# Side-chain replacements in an antibody Fv against a DUF3253 protein

Target, a bacterial DUF3253 domain-containing protein: MTVAARETALALLASRSPDATVCPSEVARAIAPKEAWRDAMPLVHAAIDGLVEEGQVRLSWKGRPLAVRDGPYRIGRATPPS

Starting Fv: VH: QVQLQESGPGLVKPSETLSLTCTVSGGSVSERGVFWGWIRQPPGKGLEWIGSILNQEIPVYNPSLKSRVTISVDTSKNQFSLKMNSMTAADTAVYYCARSPPLEISSPSSLSSYYFLYWGQGTLVTVSS VL: QSALTQPPSVSGAPGQRVAISCTGSSAINFRNDGVHWYQQLPRTAPKLLIYGNNKRPSGVPDRFSGSQSGTSASLVITGLQPEDEADYFCQSWDRYLHPPVFGTGTKVTVL

Computed backbone of the complex, before any changes:
């Protein structure tokens, strides 16, 4: 389940423009049955925390970067090093 | 044992749209947690990933091709398809359909590193007047 | 658009060792089990040979091995045999765009 959440999050980001973001509920809806997607949210949050730790995604809320997941967030692509 | 077979026209005129279909047998195109992909190979050259689709609904495309590529799934026929607009001679290639292993087998330690385990035999598409 | 560079060709006599390099930009992620290798026999589809840098699928002989450093990956064939004459492609991903990226391919010739 956690592997599926990570791969799905990365696929959603890759399917969109480089500056677009993904809501974590979109990940949950893609990996869980329609009636139970909210039950997948804790697994999604854990998978996203792993992607942040690995430097593969960045988090934001209302256009502002987040250093720590501590409330609502959106998932974005990591910035390439210059 | 999953088997994939490409079908479609072998000849396409410049500026027209290529339409290819991959028929899946020994498995279901509705299987979730796998990537269904299209890869092409110009004669005598290397492989180029065109795009993949996850869970029938999340397409991912090569950025250099994204503006003219669409991948879709037809669950009633157990098929997935490639459409590529505005074909030119540079698009002449063997086109392969392929499938990843299930995400759960990809290893918990491996992030966004899927590969293609099952391949069709390929179909040559020539773009010529 | 990221690319993975391989030598165009390598050759060896039967029984010898050959190595095929695969190098990419800093955007390519070789670390997290991110390199796969395919063998393509003449006029056939590619076949998975190595996955996750160094793992062999069932049926692939142990004379095929993979390794990586932070900037490159390598496929080694020991005990080279005539049936190993084929094209070999590495594949990884661009960690900022997250798509599969294939190498330029290497023709192995058995002398």
């Amino acid at each position: 389940m956690t592997v599926a959440a990570r791969e799905t999050a990365l696929a959603l980001l890759a399917s969109r423009s480089p500056d677009a973001t993904v809501c974590p509920s979109e990940v949950a809806r893609a990996i869980a049955p329609k009636e139970a997607w909210r039950d997948a949210m804790p697994l999604v949050h854990a998978a996203i925390d792993g992607l942040v730790e690995e430097g593969q995604v960045r988090l934001s809320w209302k256009g502002r970067p987040l250093a720590v997941r501590d409330g609502p967030y959106r998932i974005g692509r990591a910035t390439p090093p210059s | 044992q999953v088997q994939l077979q490409e079908s479609g026209p072998g000849l396409v005129k410049p500026s027209e749209t290529l339409s290819l279909t991959c028929t899946v047998s020994g498995g279901s195109v509705s299987e979730r947690g796998v990537f269904w992909g299209w890869i092409r190979q110009p004669p005598g050259k290397g492989l180029e990933w065109i795009g993949s689709i996850l869970n029938q609904e999340i397409p991912v495309y090569n950025p250099s091709l994204k503006s003219r590529v669409t991948i879709s799934v037809d669950t009633s026929k157990n098929q997935f398809s490639l459409k590529m607009n505005s074909m030119t001679a540079a698009d002449t290639a063997v086109y392969y359909c392929a499938r990843s292993p299930p995400l759960e087998i990809s290893s918990p330690s491996s992030l966004s590193s899927y590969y293609f385990l099952y391949w069709g035999q390929g179909t040559l598409v020539t773009v010529s007047s | 658009q990221s690319a993975l560079t391989q030598p165009p060709s390598v050759s060896g006599a039967p029984g010898q060792r050959v190595a095929i390099s695969c190098t990419g930009s800093s955007a390519i992620n070789f670390r997290n089990d991110g390199v796969h290798w395919y063998q393509q026999l003449p006029r056939t589809a590619p076949k998975l040979l190595i996955y996750g840098n160094n793992k062999r699928p069932s049926g692939v002989p142990d004379r095929f091995s993979g390794s990586q450093s932070g900037t490159s990956a390598s496929l080694v064939i020991t005990g080279l045999q005539p049936e190993d004459e084929a094209d070999y492609f590495c594949q990884s991903w661009d960690r900022y765009l997250h798509p599969p990226v294939f190498g330029t391919g290497t023709k192995v010739t058995v002398l």

Each chain is numbered sequentially, and residues without a VH or VL label belong to the target. All structures and changes in binding were computed, not measured.

The site centred on the target's N-terminal helix, from Ala4 to Ala14, which met the three VH loops and CDR-L3. The Fv also reached helical Ala30 and Glu54 and the Ala78–Pro81 loop. Each step modified the template, meaning the best design up to that point.

## Step 1: VL D33N

VL Asp33, in CDR-L1, had no stable contact with the target. Its replacement with Asn scored above the starting design and became the template.

VL Asn33 hydrogen-bonded to Arg6 and Gln56, and VH Ser112 gained a hydrogen bond to Glu7. An uncharged amide that both donates and accepts probably suited this polar patch, which included the acidic Glu54.

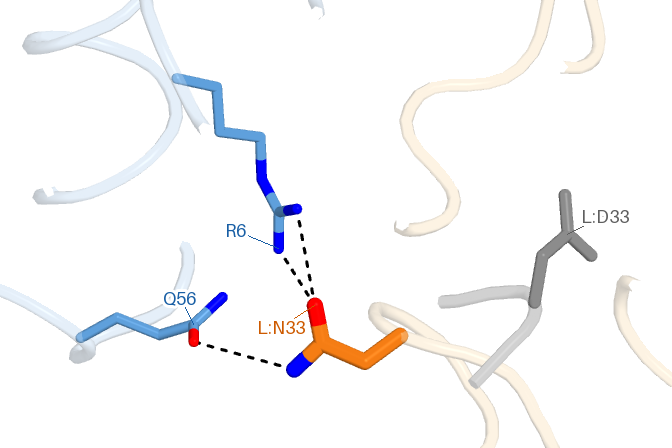
VL D33N with Arg6 and Gln56, showing the old side chain in gray, the new in orange and target residues in blue. The close-ups each come from a single predicted structure, whose polar contacts are dashed; the discussion ignores those that don't recur across predictions.

## Step 2: VH F35I

VH Phe35, in CDR-H1, packed against Ala11. Ile was predicted to be severely damaging and was discarded.

The complex could not be modelled with confidence. A shorter, branched side chain may have failed to cover the flat helix surface around the alanine.

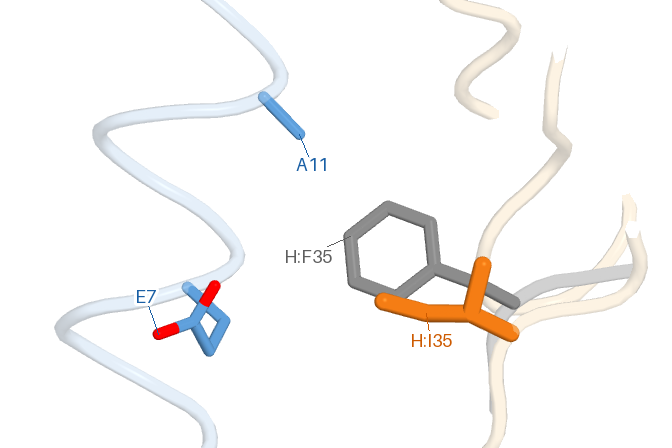
VH F35I with target Glu7 and Ala11.

## Step 3: VL N32Y

VL Asn32, in CDR-L1, rested against Glu54. Tyr was expected to enhance affinity and was carried forward.

VL Tyr32 still packed against Glu54, and its backbone hydrogen-bonded to Arg6. Since that bond used the main chain, the ring may have helped by settling the loop against the target.

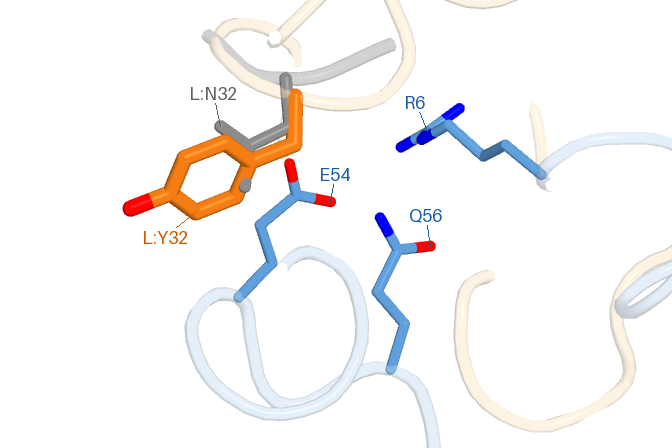
VL N32Y with target Arg6, Glu54 and Gln56.

## Step 4: VH N55D/L111F

VH Asn55, in CDR-H2, hydrogen-bonded to the Ala30 backbone, while VH Leu111, in CDR-H3, now only grazed Arg6 and Glu7. The pair scored far below the template and was dropped.

No reliable pose emerged. Asp cannot donate a side-chain hydrogen bond to a backbone carbonyl, and Phe may have crowded the helix, but their effects were not separated.

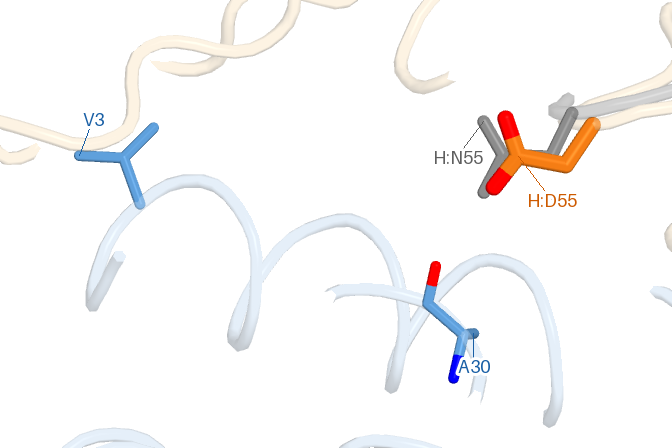
VH N55D with target Val3 and Ala30.

## Step 5: VL L97P

VL Leu97, in CDR-L3, lightly touched Ala14 and Arg77. Pro was expected to reduce affinity, so Leu stayed.

VL Pro97 brushed only Ala14, and the bond from VL Tyr32 to Arg6 disappeared. Proline's constrained backbone may have shifted the neighbouring VL loops.

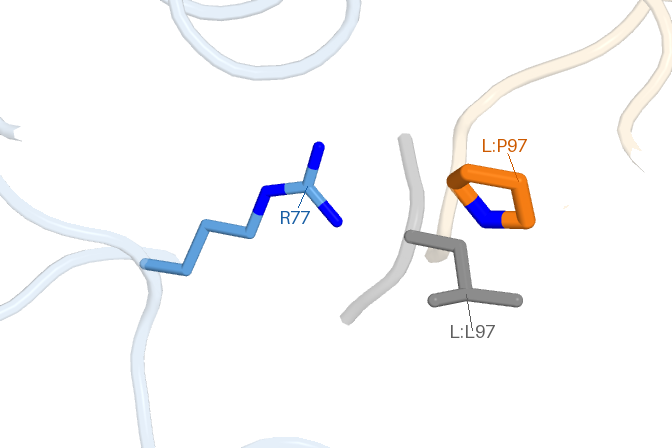
VL L97P with target Arg77.

## Step 6: VH E104S

VH Glu104, in CDR-H3, made marginal contact with Ala4. Ser was predicted to be tolerated but brought no gain, leaving the template unchanged.

VH Ser104 skimmed Val3 and Ala4. Neither charge nor length appeared to matter much at this edge of the site.

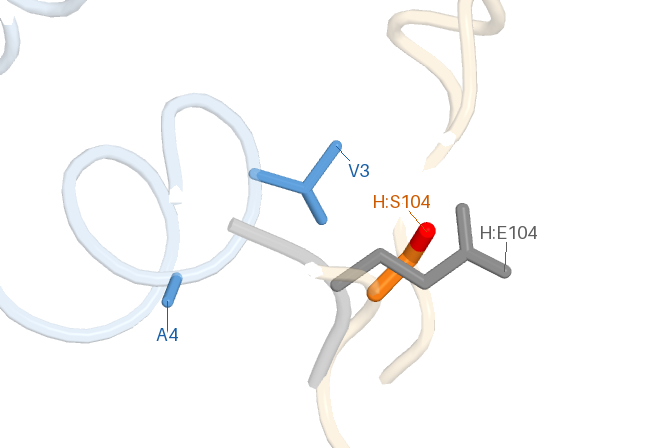
VH E104S with target Val3 and Ala4.

## Step 7: VH F35L

VH Phe35, which lay against Ala11, was replaced with Leu. This variant scored far below the template and was not retained.

As with Ile, the binding pose was uncertain. The two results suggested that hydrophobicity alone was insufficient and that the ring's size or flatness mattered.

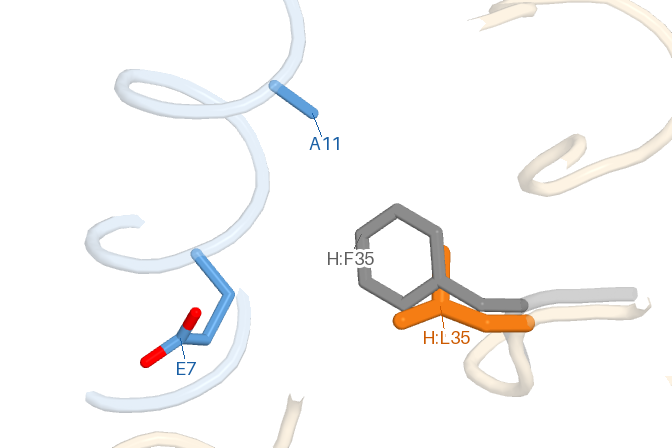
VH F35L with target Glu7 and Ala11.

## Step 8: VH V60L

VH Val60, in CDR-H2, packed against Ala11 and Ala14. Leu was predicted to be damaging, and Val was kept.

VH Leu60 preserved both contacts and extended to Ser15. The wider reach did not help, perhaps because the compact Val already filled the space beside the alanines.

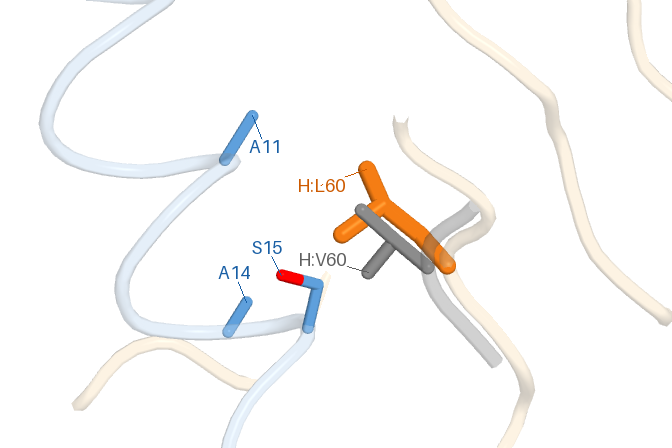
VH V60L with target Ala11, Ala14 and Ser15.

## Step 9: VH S113F/VL Y96R

VH Ser113, in CDR-H3, bonded to Glu7 through its backbone, and VL Tyr96, in CDR-L3, lay along Ala78, Thr79, Pro80 and Pro81. Together the replacements were expected to reduce affinity sharply and were set aside.

VH Phe113 only grazed Glu7, and VL Arg96 only grazed Arg77. VL Trp93 gained packing against Gln56, but VL Tyr32 and VL Asn33 lost their hydrogen bonds. Added bulk near Glu7, loss of the ring against the prolines, or both could have been responsible.

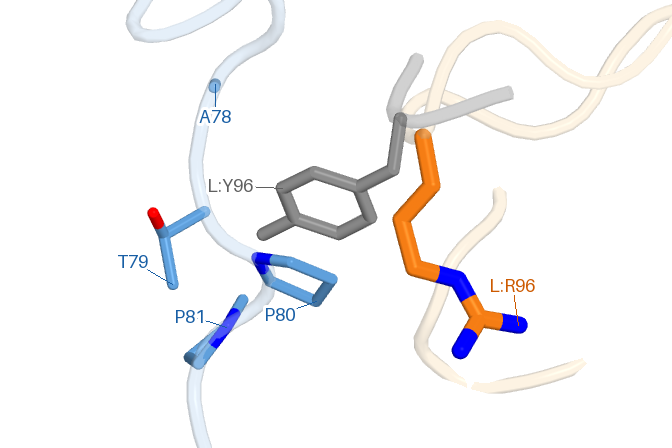
VL Y96R with target Ala78, Thr79, Pro80 and Pro81.

## Step 10: VH R32S

VH Arg32, in CDR-H1, hydrogen-bonded to the Ala30 backbone. The Ser variant scored below the template and went no further.

VH Ser32 had no lasting contact, probably being too short to reach. New bonds from VH Ser110 to Arg6 and Glu54 apparently did not compensate, and VL Asn33 lost its bond to Arg6.

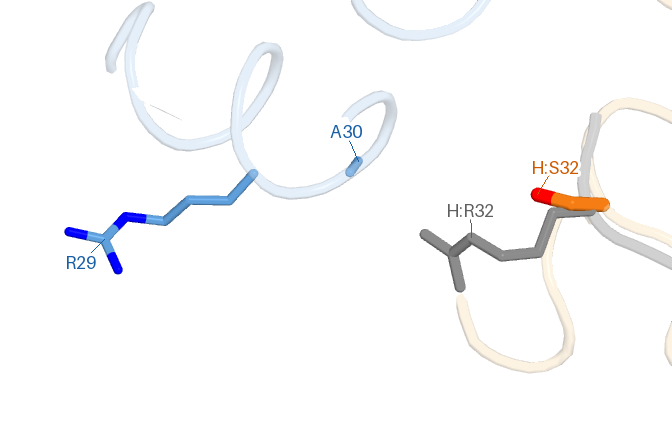
VH R32S with target Arg29 and Ala30.

## Step 11: VH S106V/S113G

In CDR-H3, VH Ser106 had no consistent target contact, while VH Ser113 made its backbone bond to Glu7. The combination was predicted to be advantageous and became the template.

VH Val106 remained out of contact, and VH Gly113 kept the Glu7 bond. Arg6 exchanged VL Tyr32 and VL Asn33 for new hydrogen-bond partners, the VH Ser110 backbone and VH Ser112, which gave up Glu7. Glycine's flexibility may have let the loop resettle, although an indirect contribution from Val could not be excluded.

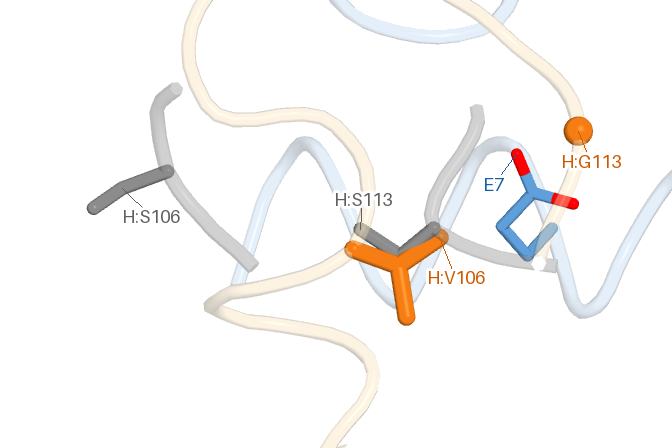
VH S106V/S113G with target Glu7, the old binder superimposed on the new pose.

## Step 12: VH I58M

VH Ile58, in CDR-H2, packed against Ala11 and Leu12. Met scored far below the template, which therefore kept Ile.

The variant yielded no trustworthy pose. A longer, more flexible chain may have fitted this shallow surface less snugly than the branched Ile.

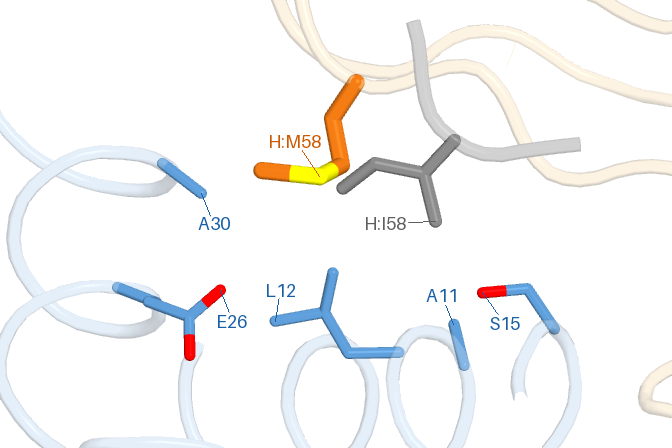
VH I58M with target Ala11, Leu12, Ser15, Glu26 and Ala30.

## Step 13: VL R95N/Y96T

In CDR-L3, VL Arg95 brushed Glu54, Gly55 and Gln56, and VL Tyr96 covered Ala78–Pro81. The double replacement was predicted to be strongly damaging and was rejected.

VL Asn95 brushed only Gln56, VL Thr96 had no stable contact, and VL Asn33 lost its Gln56 bond. Together with step 9, this suggested a role for the tyrosine ring, though it was never replaced alone.

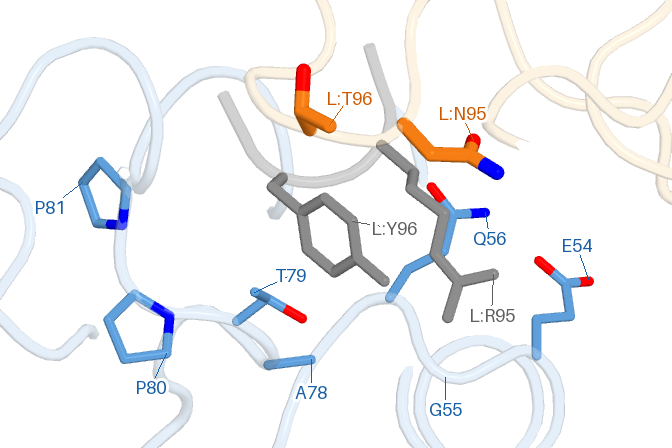
VL R95N/Y96T with target Glu54, Gly55, Gln56 and Ala78–Pro81.

## Step 14: VL H98L

VL His98, in CDR-L3, packed against Leu10. A large drop in affinity was expected with Leu, so His remained.

VL Leu98 packed against Leu13, Ala14 and Arg77 instead, and VH Leu103 lost its packing against Ala4. The aliphatic side chain may have favored a different patch and drawn the Fv out of position.

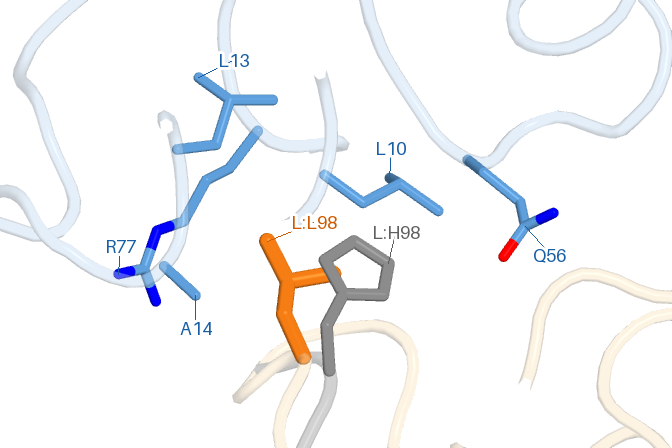
VL H98L with target Leu10, Leu13, Ala14, Gln56 and Arg77.

## Step 15: VH G113P

VH Gly113 hydrogen-bonded to Glu7 through its backbone. Pro scored far below the template and was not adopted.

VH Pro113 packed against Val3 and Glu7, and VL Trp93 against Leu10, but the Glu7 bond was lost, as were those from VH Ser110 and VH Ser112 to Arg6. Proline lacks the backbone NH that Ser and Gly offered, and its rigidity probably distorted the loop.

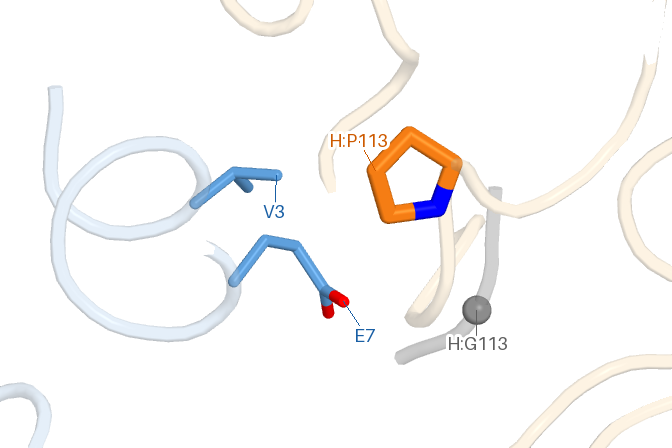
VH G113P with target Val3 and Glu7, the old binder superimposed on the new pose.

## The best design

The best design came from step 11 and carried VH S106V/S113G and VL N32Y/D33N. It scored far above the starting Fv, with moderate confidence in its modelled interface.

Final Fv: VH: QVQLQESGPGLVKPSETLSLTCTVSGGSVSERGVFWGWIRQPPGKGLEWIGSILNQEIPVYNPSLKSRVTISVDTSKNQFSLKMNSMTAADTAVYYCARSPPLEIVSPSSLSGYYFLYWGQGTLVTVSS VL: QSALTQPPSVSGAPGQRVAISCTGSSAINFRYNGVHWYQQLPRTAPKLLIYGNNKRPSGVPDRFSGSQSGTSASLVITGLQPEDEADYFCQSWDRYLHPPVFGTGTKVTVL

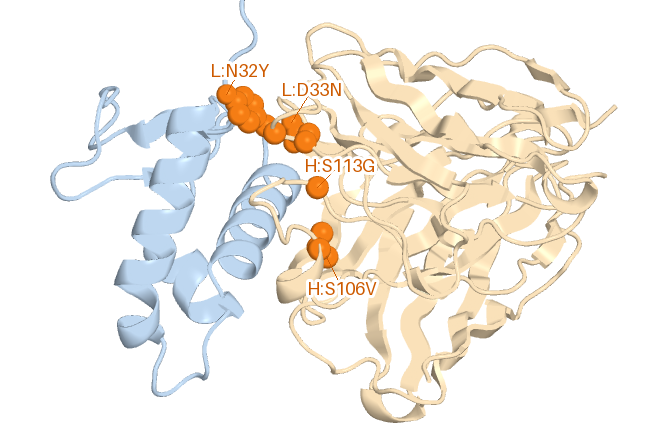
The final complex, with the target pale blue, the binder pale orange and side chains differing from the start as orange spheres.

## What the predictions favored

On the N-terminal helix, the predictions favored closely fitted side chains: an aromatic ring at VH 35 and branched Ile and Val at VH 58 and 60 around Ala11, with His at VL 98 against Leu10. Arg6 and Glu7 suited hydrogen bonds from CDR-H3, with a small residue bearing a backbone NH at VH 113.

Around this core, they favored Tyr at VL 32 against Glu54, a neutral amide at VL 33 for Gln56, and a long donor at VH 32 for the Ala30 backbone. Paired replacements gave more tentative support to Asn at VH 55 and to Tyr at VL 96 against the proline-containing loop.

The changes to avoid were aliphatic substitutes for the rings at VH 35 and VL 98, longer side chains at VH 58 and 60, and proline at VH 113 or VL 97. Added packing did not predict tighter binding when it displaced established contacts.